# Editing a nanobody against citrate lyase acyl carrier protein

The target, citrate lyase acyl carrier protein from Sporomusaceae: MVLQTTAQAGTLESSDVMITVSPLPAGSGVEMELTSVVMKQYGEQIRSLMLEMLQEAQLTDVKLLVNDRGALECTLRARLTTALRRSCDEA

The starting binder, a nanobody: QVQLVESGGGLVQAEGSLRLSCLVSGDTIEYYPMGWYRQAPGKQREFVARIGFLGRPEYADSVRGRFTISKDNSKKTLYLQMGSLQPEDTAVYYCRLYKLPNYWGQGTQVTVSS

Backbone model:
């Protein structure tokens, strides 16, 4: 998967997550900023899930902004998947 | 409630082929990895193949080149195409949905005769 542009999915409503993905230059690595209403309890699990999905997508140089409002696993996965797909589409 | 039901197992002669299916009800499969495992009598359950949420497959070395995993999100079905079957492939084959908590099927028997 190759990211072409910055893209976004989701909302900041309760039980949702807003995810923004951006390509970075080669060698930059993954840059992640995670904010969550459940940061203390689930922050590590959310971060691990995001990193696993980026690794599966073979993305090594990407900026990821995650603003979580209490999303379930299915919502986290759906929003990241959509953001990645949108980033691959040319606008 | 999520349920996984395997089918397509049976008795086949060595060098034969079978296609396993795993139908998922109660949820989407589009955003989740899925996999196949197998367990021969007296052995621990072992990994066979996995397909990621973007469709990238992974295989155990023992089946690479002979088995093909695929997933049809619209039919909520995971497939395993098994070719060049050998007696060592005899096992109960299990479908897995990588969701928390993990979901497993009840298994389908594959028996390969010499």
């Amino acid at each position: 998967m190759v990211l072409q542009t910055t893209a976004q999915a989701g909302t900041l409503e309760s039980s949702d997550v807003m995810i923004t993905v951006s390509p970075l230059p080669a060698g930059s690595g993954v840059e992640m900023e995670l904010t969550s209403v459940v940061m203390k309890q689930y922050g590590e699990q959310i971060r691990s899930l995001m990193l696993e999905m980026l690794q599966e997508a073979q993305l090594t140089d990407v900026k990821l902004l995650v603003n979580d409002r209490g999303a379930l696993e299915c919502t986290l996965r759906a929003r990241l998947t959509t953001a990645l797909r949108r980033s691959c589409d040319e606008a | 409630q999520v349920q996984l039901v395997e089918s397509g197992g049976g008795l086949v002669q060595a060098e034969g082929s079978l296609r396993l299916s795993c139908l998922v009800s109660g949820d989407t499969i589009e955003y989740y990895p899925m996999g196949w495992y197998r367990q021969a009598p007296g052995k621990q359950r072992e990994f066979v193949a996995r397909i990621g949420f973007l469709g990238r497959p992974e295989y155990a070395d023992s089946v690479r080149g002979r088995f093909t995993i695929s997933k049809d999100n619209s039919k909520k079905t995971l497939y395993l195409q098994m070719g060049s079957l050998q007696p060592e492939d005899t096992a109960v084959y299990y479908c897995r949905l990588y969701k928390l908590p993990n979901y497993w099927g009840q298994g389908t028997q594959v028996t390969v005769s010499s």

The site is mostly helical. The binder's CDR1 loop lies along target residues E73, C74, R77, A78, T81 and R85. CDR2 meets target M1, M53, E56, A57, Q58 and T81, while CDR3 reaches target E73. Numbering is sequential along each chain and follows no antibody scheme.

Nothing here is measured: structures and outcomes alike are computed. Each design is compared with the parent sequence, meaning the best one so far.

## 1. Y32I + L54T + L100P

Binder Y32 rests against target E73, C74 and R77, and binder L54 against target M1 and A57. Binder L100 touches target E73 and hydrogen-bonds to it through the backbone. What happens when all three change?

Prediction: Binding is less likely, by the model, and no reliable pose emerges. Proline cannot donate a backbone hydrogen bond, which may matter, but any of the edits could be responsible.

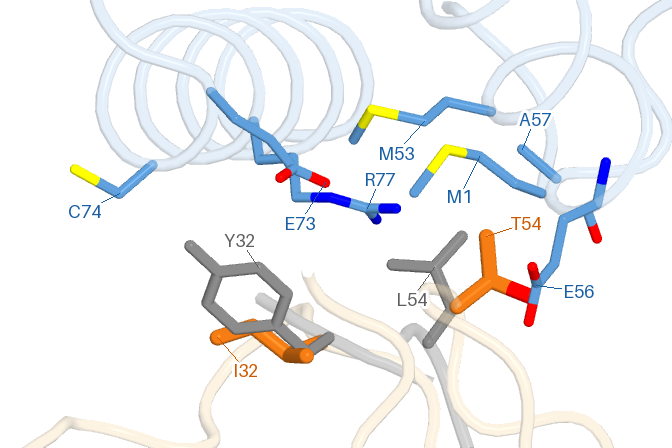
Y32I + L54T overlaid on the parent pose, with old side chains gray, new ones orange, and target residues, including M1, A57, E73 and R77, blue. Dashes in these pictures mark polar contacts in a single prediction; the text goes by what most predictions agree on, which may be fewer bonds.

## 2. R50Y + L100T

Binder R50 forms a salt bridge with target E56, and binder L100 lies against target E73. How do tyrosine and threonine fare in their places?

Prediction: The pair is predicted to be deleterious, and its placement is uncertain. Tyrosine has no positive charge to offer the glutamate, a plausible cost that cannot be separated from the effect of L100T.

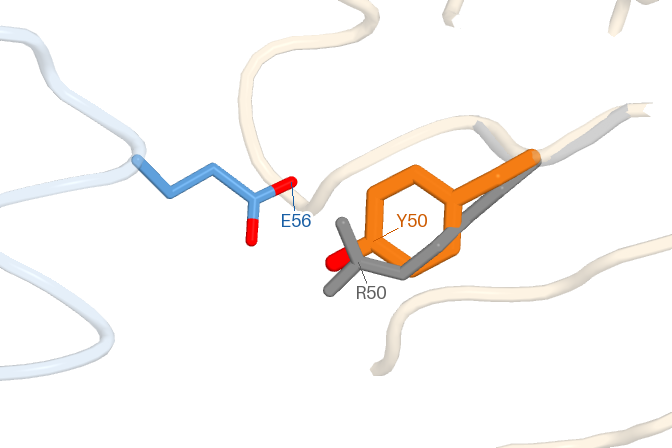
R50Y overlaid on the parent pose, beside target E56.

## 3. Y32K + K99H

Binder Y32 contacts target E73, C74 and R77, while binder K99 only grazes that same E73. What comes of moving a positive charge from CDR3 to CDR1?

Prediction: Predicted binding is reduced, with no trustworthy geometry to inspect. Lysine at binder position 32 gives up a flat ring and may be repelled by target R77, though K99H could also contribute.

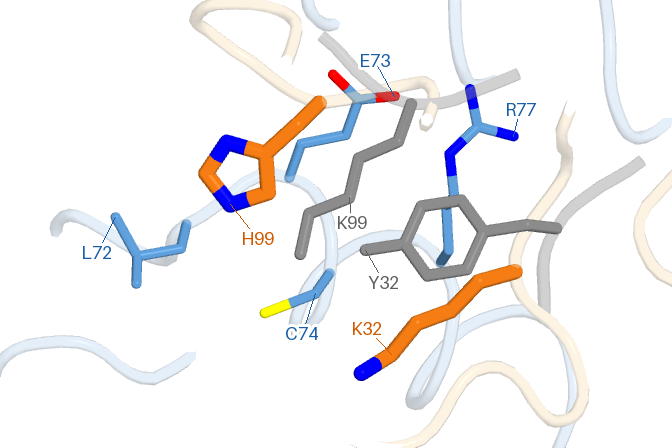
Y32K + K99H with target L72, E73, C74 and R77.

## 4. Y32F + R50S

Binder Y32 sits against target E73, C74 and R77, and binder R50 pairs with target E56. What if the first loses its hydroxyl and the second becomes serine?

Prediction: This is a predicted loss, and the complex is poorly defined. As in design 2, removing the arginine's charge is a reasonable suspect, but the hydroxyl may count too.

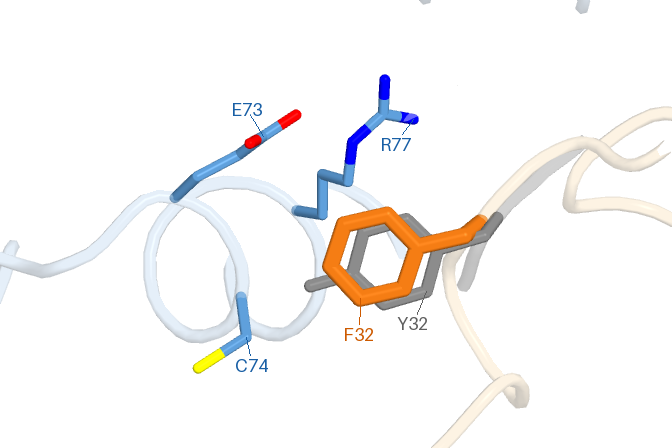
Y32F with target E73, C74 and R77.

## 5. F53L

Binder F53 nestles against target M53, E56 and T81. What does exchanging one hydrophobic side chain for another do here?

Prediction: The design is less likely to bind, by the model, which cannot place it with confidence. Since this edit stands alone, it suggests that hydrophobicity is not enough: the broad ring may span these helical residues better than leucine can.

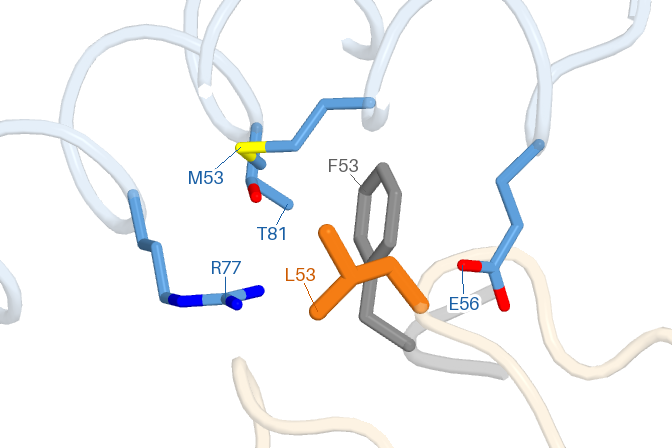
F53L overlaid on the parent pose, among target M53, E56, R77 and T81.

## 6. P33M

Binder P33 makes only glancing contact with target R77. How does a longer, flexible methionine compare?

Prediction: The edit is predicted to be deleterious, and no dependable contacts are available to explain why. Proline's restricted backbone may help hold the neighbouring binder tyrosines in position.

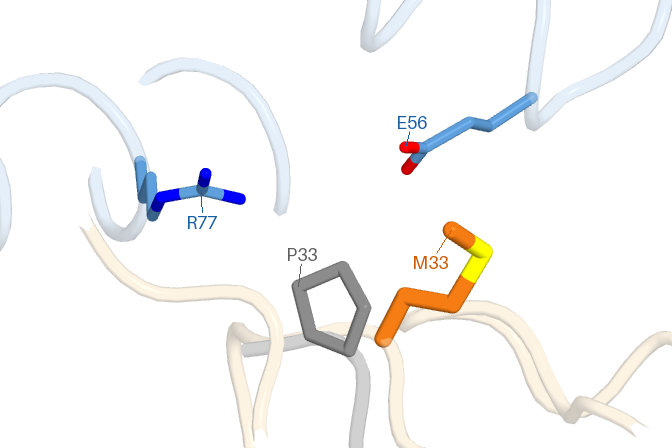
P33M with target E56 and R77.

## 7. Y31M

Binder Y31 lies across target R77, A78 and T81, and its backbone hydrogen-bonds to that arginine. What follows when it becomes methionine?

Prediction: Predicted binding is reduced, and the pose is unresolved. Methionine has the same backbone groups, so the likelier cost is the tyrosine side chain, with its flat surface against the helix.

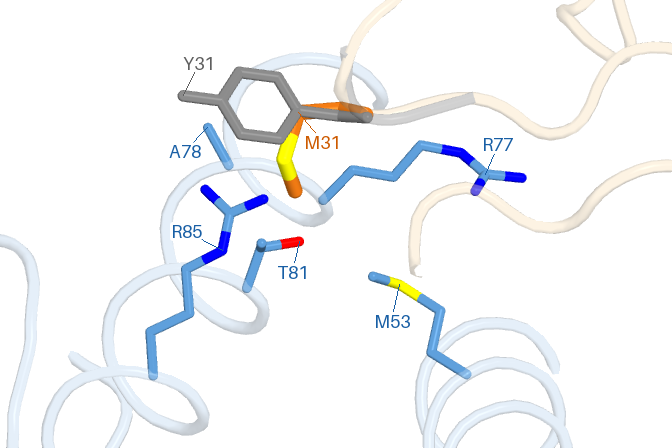
Y31M overlaid on the parent pose, near target R77, A78 and T81.

## 8. E30D + F53S

Binder E30 makes a salt bridge with target R85, and binder F53 covers target M53, E56 and T81. What is the effect of shortening both?

Prediction: The result is a predicted loss, without a convincing pose. Aspartate keeps the charge with less reach, while serine removes the ring. Design 5 makes the ring a likely contributor.

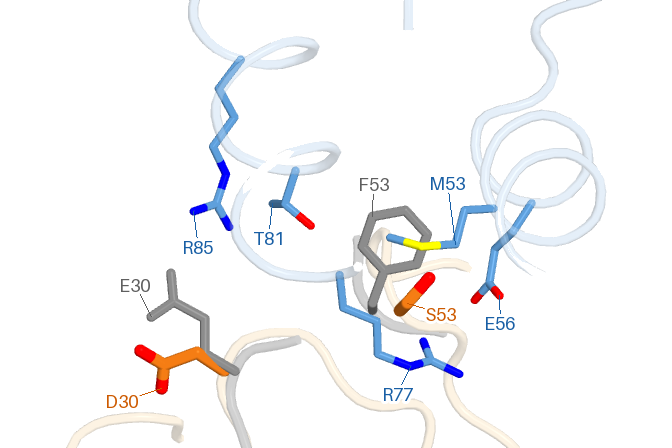
E30D + F53S overlaid on the parent pose, near target M53, E56, T81 and R85.

## 9. E30D + F53L + Y98H

Binder E30 pairs with target R85, binder F53 meets target M53, E56 and T81, and binder Y98 brushes target E73 and R77. How does this combination fare?

Prediction: By the model, binding is less likely and the arrangement uncertain. F53L is unfavourable alone and could suffice to explain this, so we learn little about its companions.

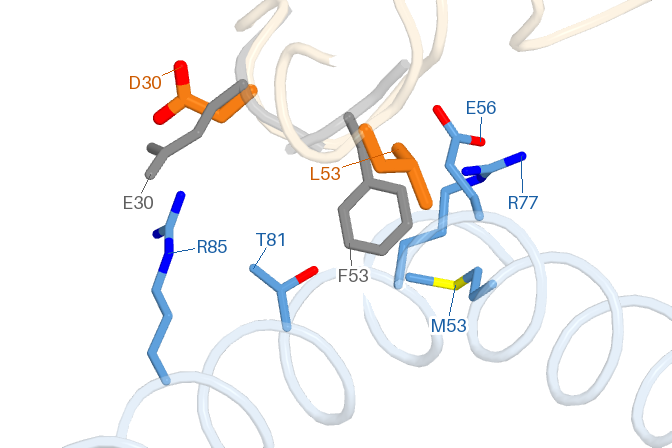
E30D + F53L overlaid on the parent pose, near target M53, E56, T81 and R85.

## 10. L100F

Binder L100 leans on target E73 and makes a backbone hydrogen bond to it. What does an aromatic ring do here?

Prediction: The edit is predicted to be about neutral, so the starting design remains the parent sequence. F100 keeps the hydrogen bond but loses the packing. Binder Y32 gains a hydrogen bond to the backbone of target C74, while binder G52 loses its backbone bond to target E56. These changes may roughly cancel.

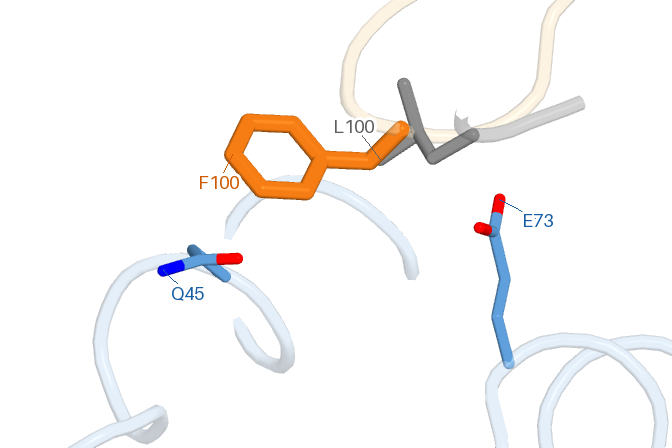
L100F with target Q45 and E73.

## 11. Y98E

Binder Y98 only skims target E73 and R77. What happens when it becomes an acid?

Prediction: Predicted binding is improved, and Y98E enters the parent sequence. The backbone of E98 hydrogen-bonds to target R77, and binder Y32 bonds to the backbone of target C74. Binder E30 loses its salt bridge to target R85, and binder G52 its bond to target E56. Because E98 bonds through its backbone, the benefit may reflect how the loop sits more than direct charge pairing.

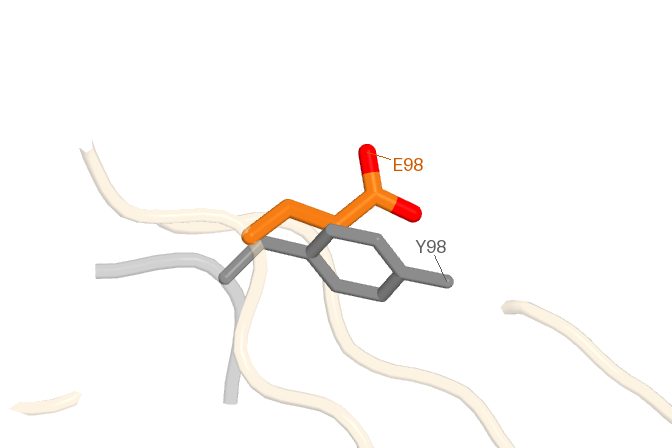
Y98E, with no target residue close enough to be drawn.

## 12. K99S

Binder K99 has only marginal contact with target E73. How much does trading it for a small, uncharged serine matter?

Prediction: This is a large predicted gain, and K99S is carried forward. S99 merely brushes target E73 and R77, so contacts do not explain the size of the effect. Removing a long, positive side chain near the target's arginine may relieve crowding or repulsion.

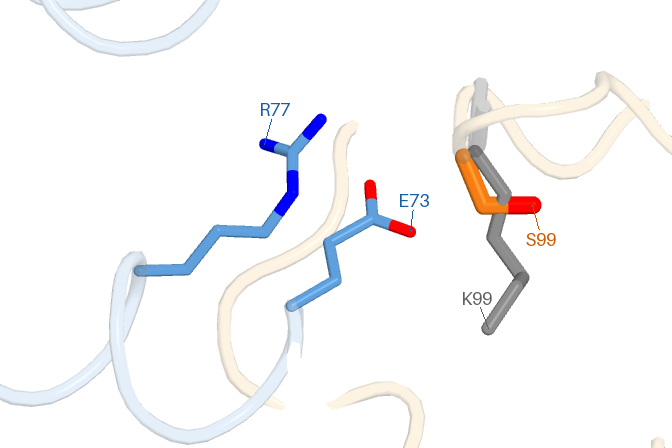
K99S with target E73 and R77.

## 13. Y31N + Y32K + E98N

Binder Y31 and Y32 together cover target E73, C74, R77, A78 and T81, and binder E98 hydrogen-bonds to target R77. What if all three are replaced?

Prediction: The design is far less likely to bind, by the model, and has no credible pose. Losing both rings probably strips away much of CDR1's packing, although the individual effects are unknown.

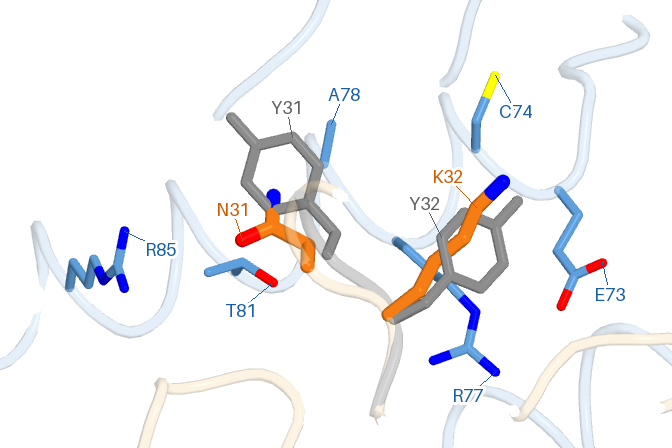
Y31N + Y32K overlaid on the parent pose, near target E73, C74, R77, A78 and T81.

## 14. Y31R + Y32F + L54I

Binder Y31 lies on target R77, binder Y32 hydrogen-bonds to the backbone of target C74, and binder L54 touches target M1 and A57. What do a new charge and two conservative edits bring?

Prediction: Predicted binding is sharply reduced, and the binder cannot be placed reliably. The new arginine may repel target R77, phenylalanine lacks the bonding hydroxyl, and isoleucine branches differently from leucine. Any of these could contribute.

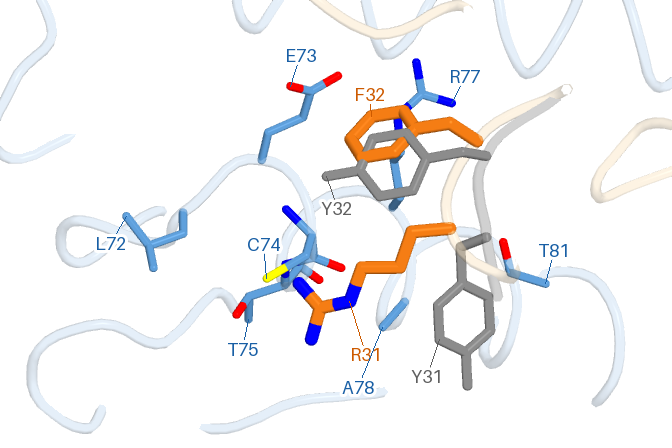
Y31R + Y32F overlaid on the parent pose, near target E73, C74, R77, A78 and T81.

## 15. D27N + E58Q + P101N

Binder D27 grazes target C74, while binder E58 and P101 have no lasting contact with the target. What comes of giving all three amide side chains?

Prediction: The set is predicted to be beneficial and joins the parent sequence. None of the new residues contacts the target steadily, but binder S99 gains a hydrogen bond to target E73. The effect seems indirect, perhaps arising from reduced negative charge or a freer CDR3 backbone, and no one edit can take the credit.

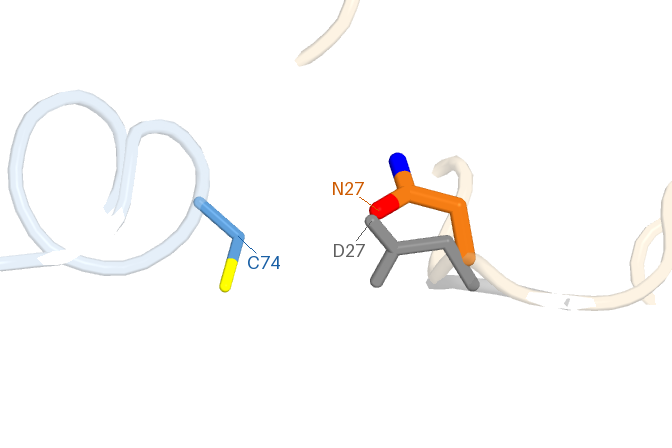
D27N with target C74.

## 16. Y32D

Binder Y32 presses against target E73, C74 and R77 and hydrogen-bonds to the cysteine's backbone. How does an aspartate fare near that arginine?

Prediction: A large predicted loss follows. D32 hardly reaches target R77, and hydrogen bonds vanish between binder Y31 and target R77 and between binder S99 and target E73. The tyrosine probably supports neighbouring contacts as well as its own, which a short acid cannot do.

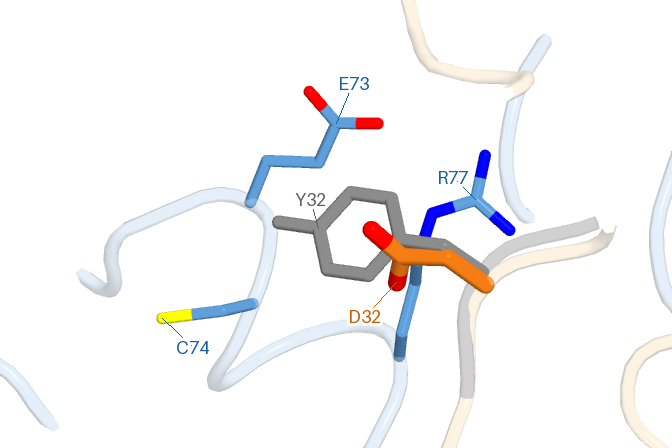
Y32D with target E73, C74 and R77.

## 17. P57T + L100W

Binder P57 has no persistent target contact. Binder L100 now rests on target Q45 and E73, with its backbone bond to the latter. What do threonine and a bulky tryptophan change?

Prediction: The design is more likely to bind, by the model, and both edits are kept. W100 retains the bond and spreads over target Q45, I46, L49, E73 and L76. Binder E30 regains its salt bridge with target R85. Meanwhile, binder Y32 loses its packing against target E73 and its bond to target C74, and binder F53 loses a backbone bond to target E56.

Tryptophan's double ring plausibly helps by reaching a hydrophobic patch that phenylalanine misses in design 10. However, the parent sequence differs there, and P57T may contribute here.

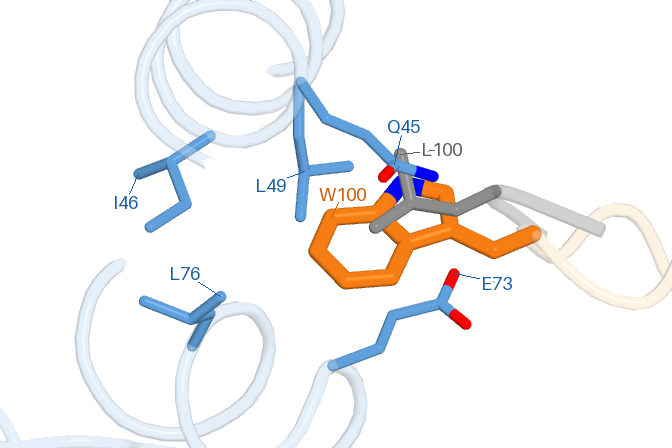
L100W with target Q45, I46, L49, E73 and L76.

## 18. S99Q

Binder S99 now touches target E73 and R77 only lightly. What does a longer polar side chain do?

Prediction: Predicted binding is greatly reduced, and serine stays. Q99 makes the same faint contacts, so these offer no explanation. As both lysine and uncharged glutamine fare far worse than serine, size may matter more than charge.

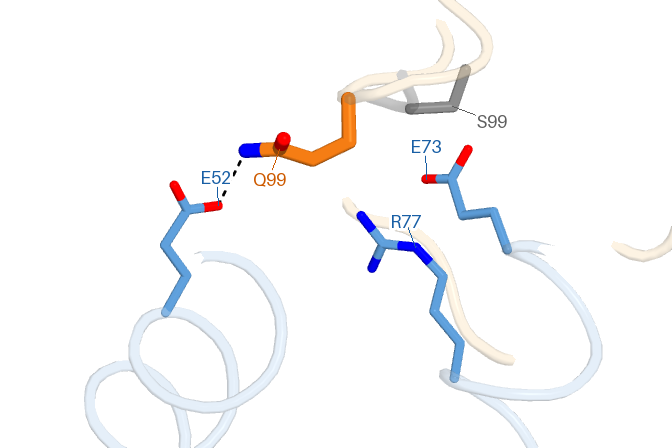
S99Q with target E52, E73 and R77.

## What this target wants from a binder

Design 17 is the best overall, a large predicted gain over the start. It carries D27N + P57T + E58Q + Y98E + K99S + L100W + P101N.

Its sequence: QVQLVESGGGLVQAEGSLRLSCLVSGNTIEYYPMGWYRQAPGKQREFVARIGFLGRTQYADSVRGRFTISKDNSKKTLYLQMGSLQPEDTAVYYCRLESWNNYWGQGTQVTVSS

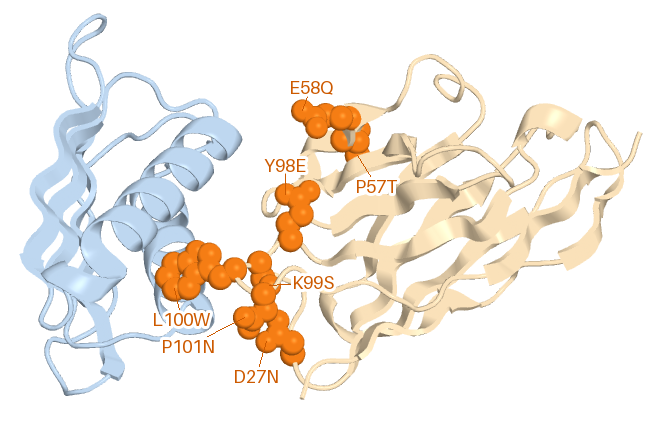
The whole final complex, with the target pale blue, the binder pale orange, and side chains that differ from the start as orange spheres.

The predictions favor aromatic side chains against the target's helices. In the confidently modelled final interface, binder Y31 and Y32 cover the surface around target R77, binder F53 spans target M53, E56 and T81, and binder W100 reaches target I46, L49 and L76. Binder L54 adds hydrophobic contact with target M1 and A57.

Polar contacts complete the fit. Binder R50 and R56 pair with target E56, and binder E30 with target R85, although design 11 improves without that bridge. The backbones of binder Y31 and E98 bond to target R77, and that of binder W100 to target E73.

On the binder, the predictions also favor glutamate at 98, a small serine at 99 and proline at 33. They argue against long side chains at 99, against giving up the rings at 31, 32 or 53 and, less certainly, against removing the positive charge at 50.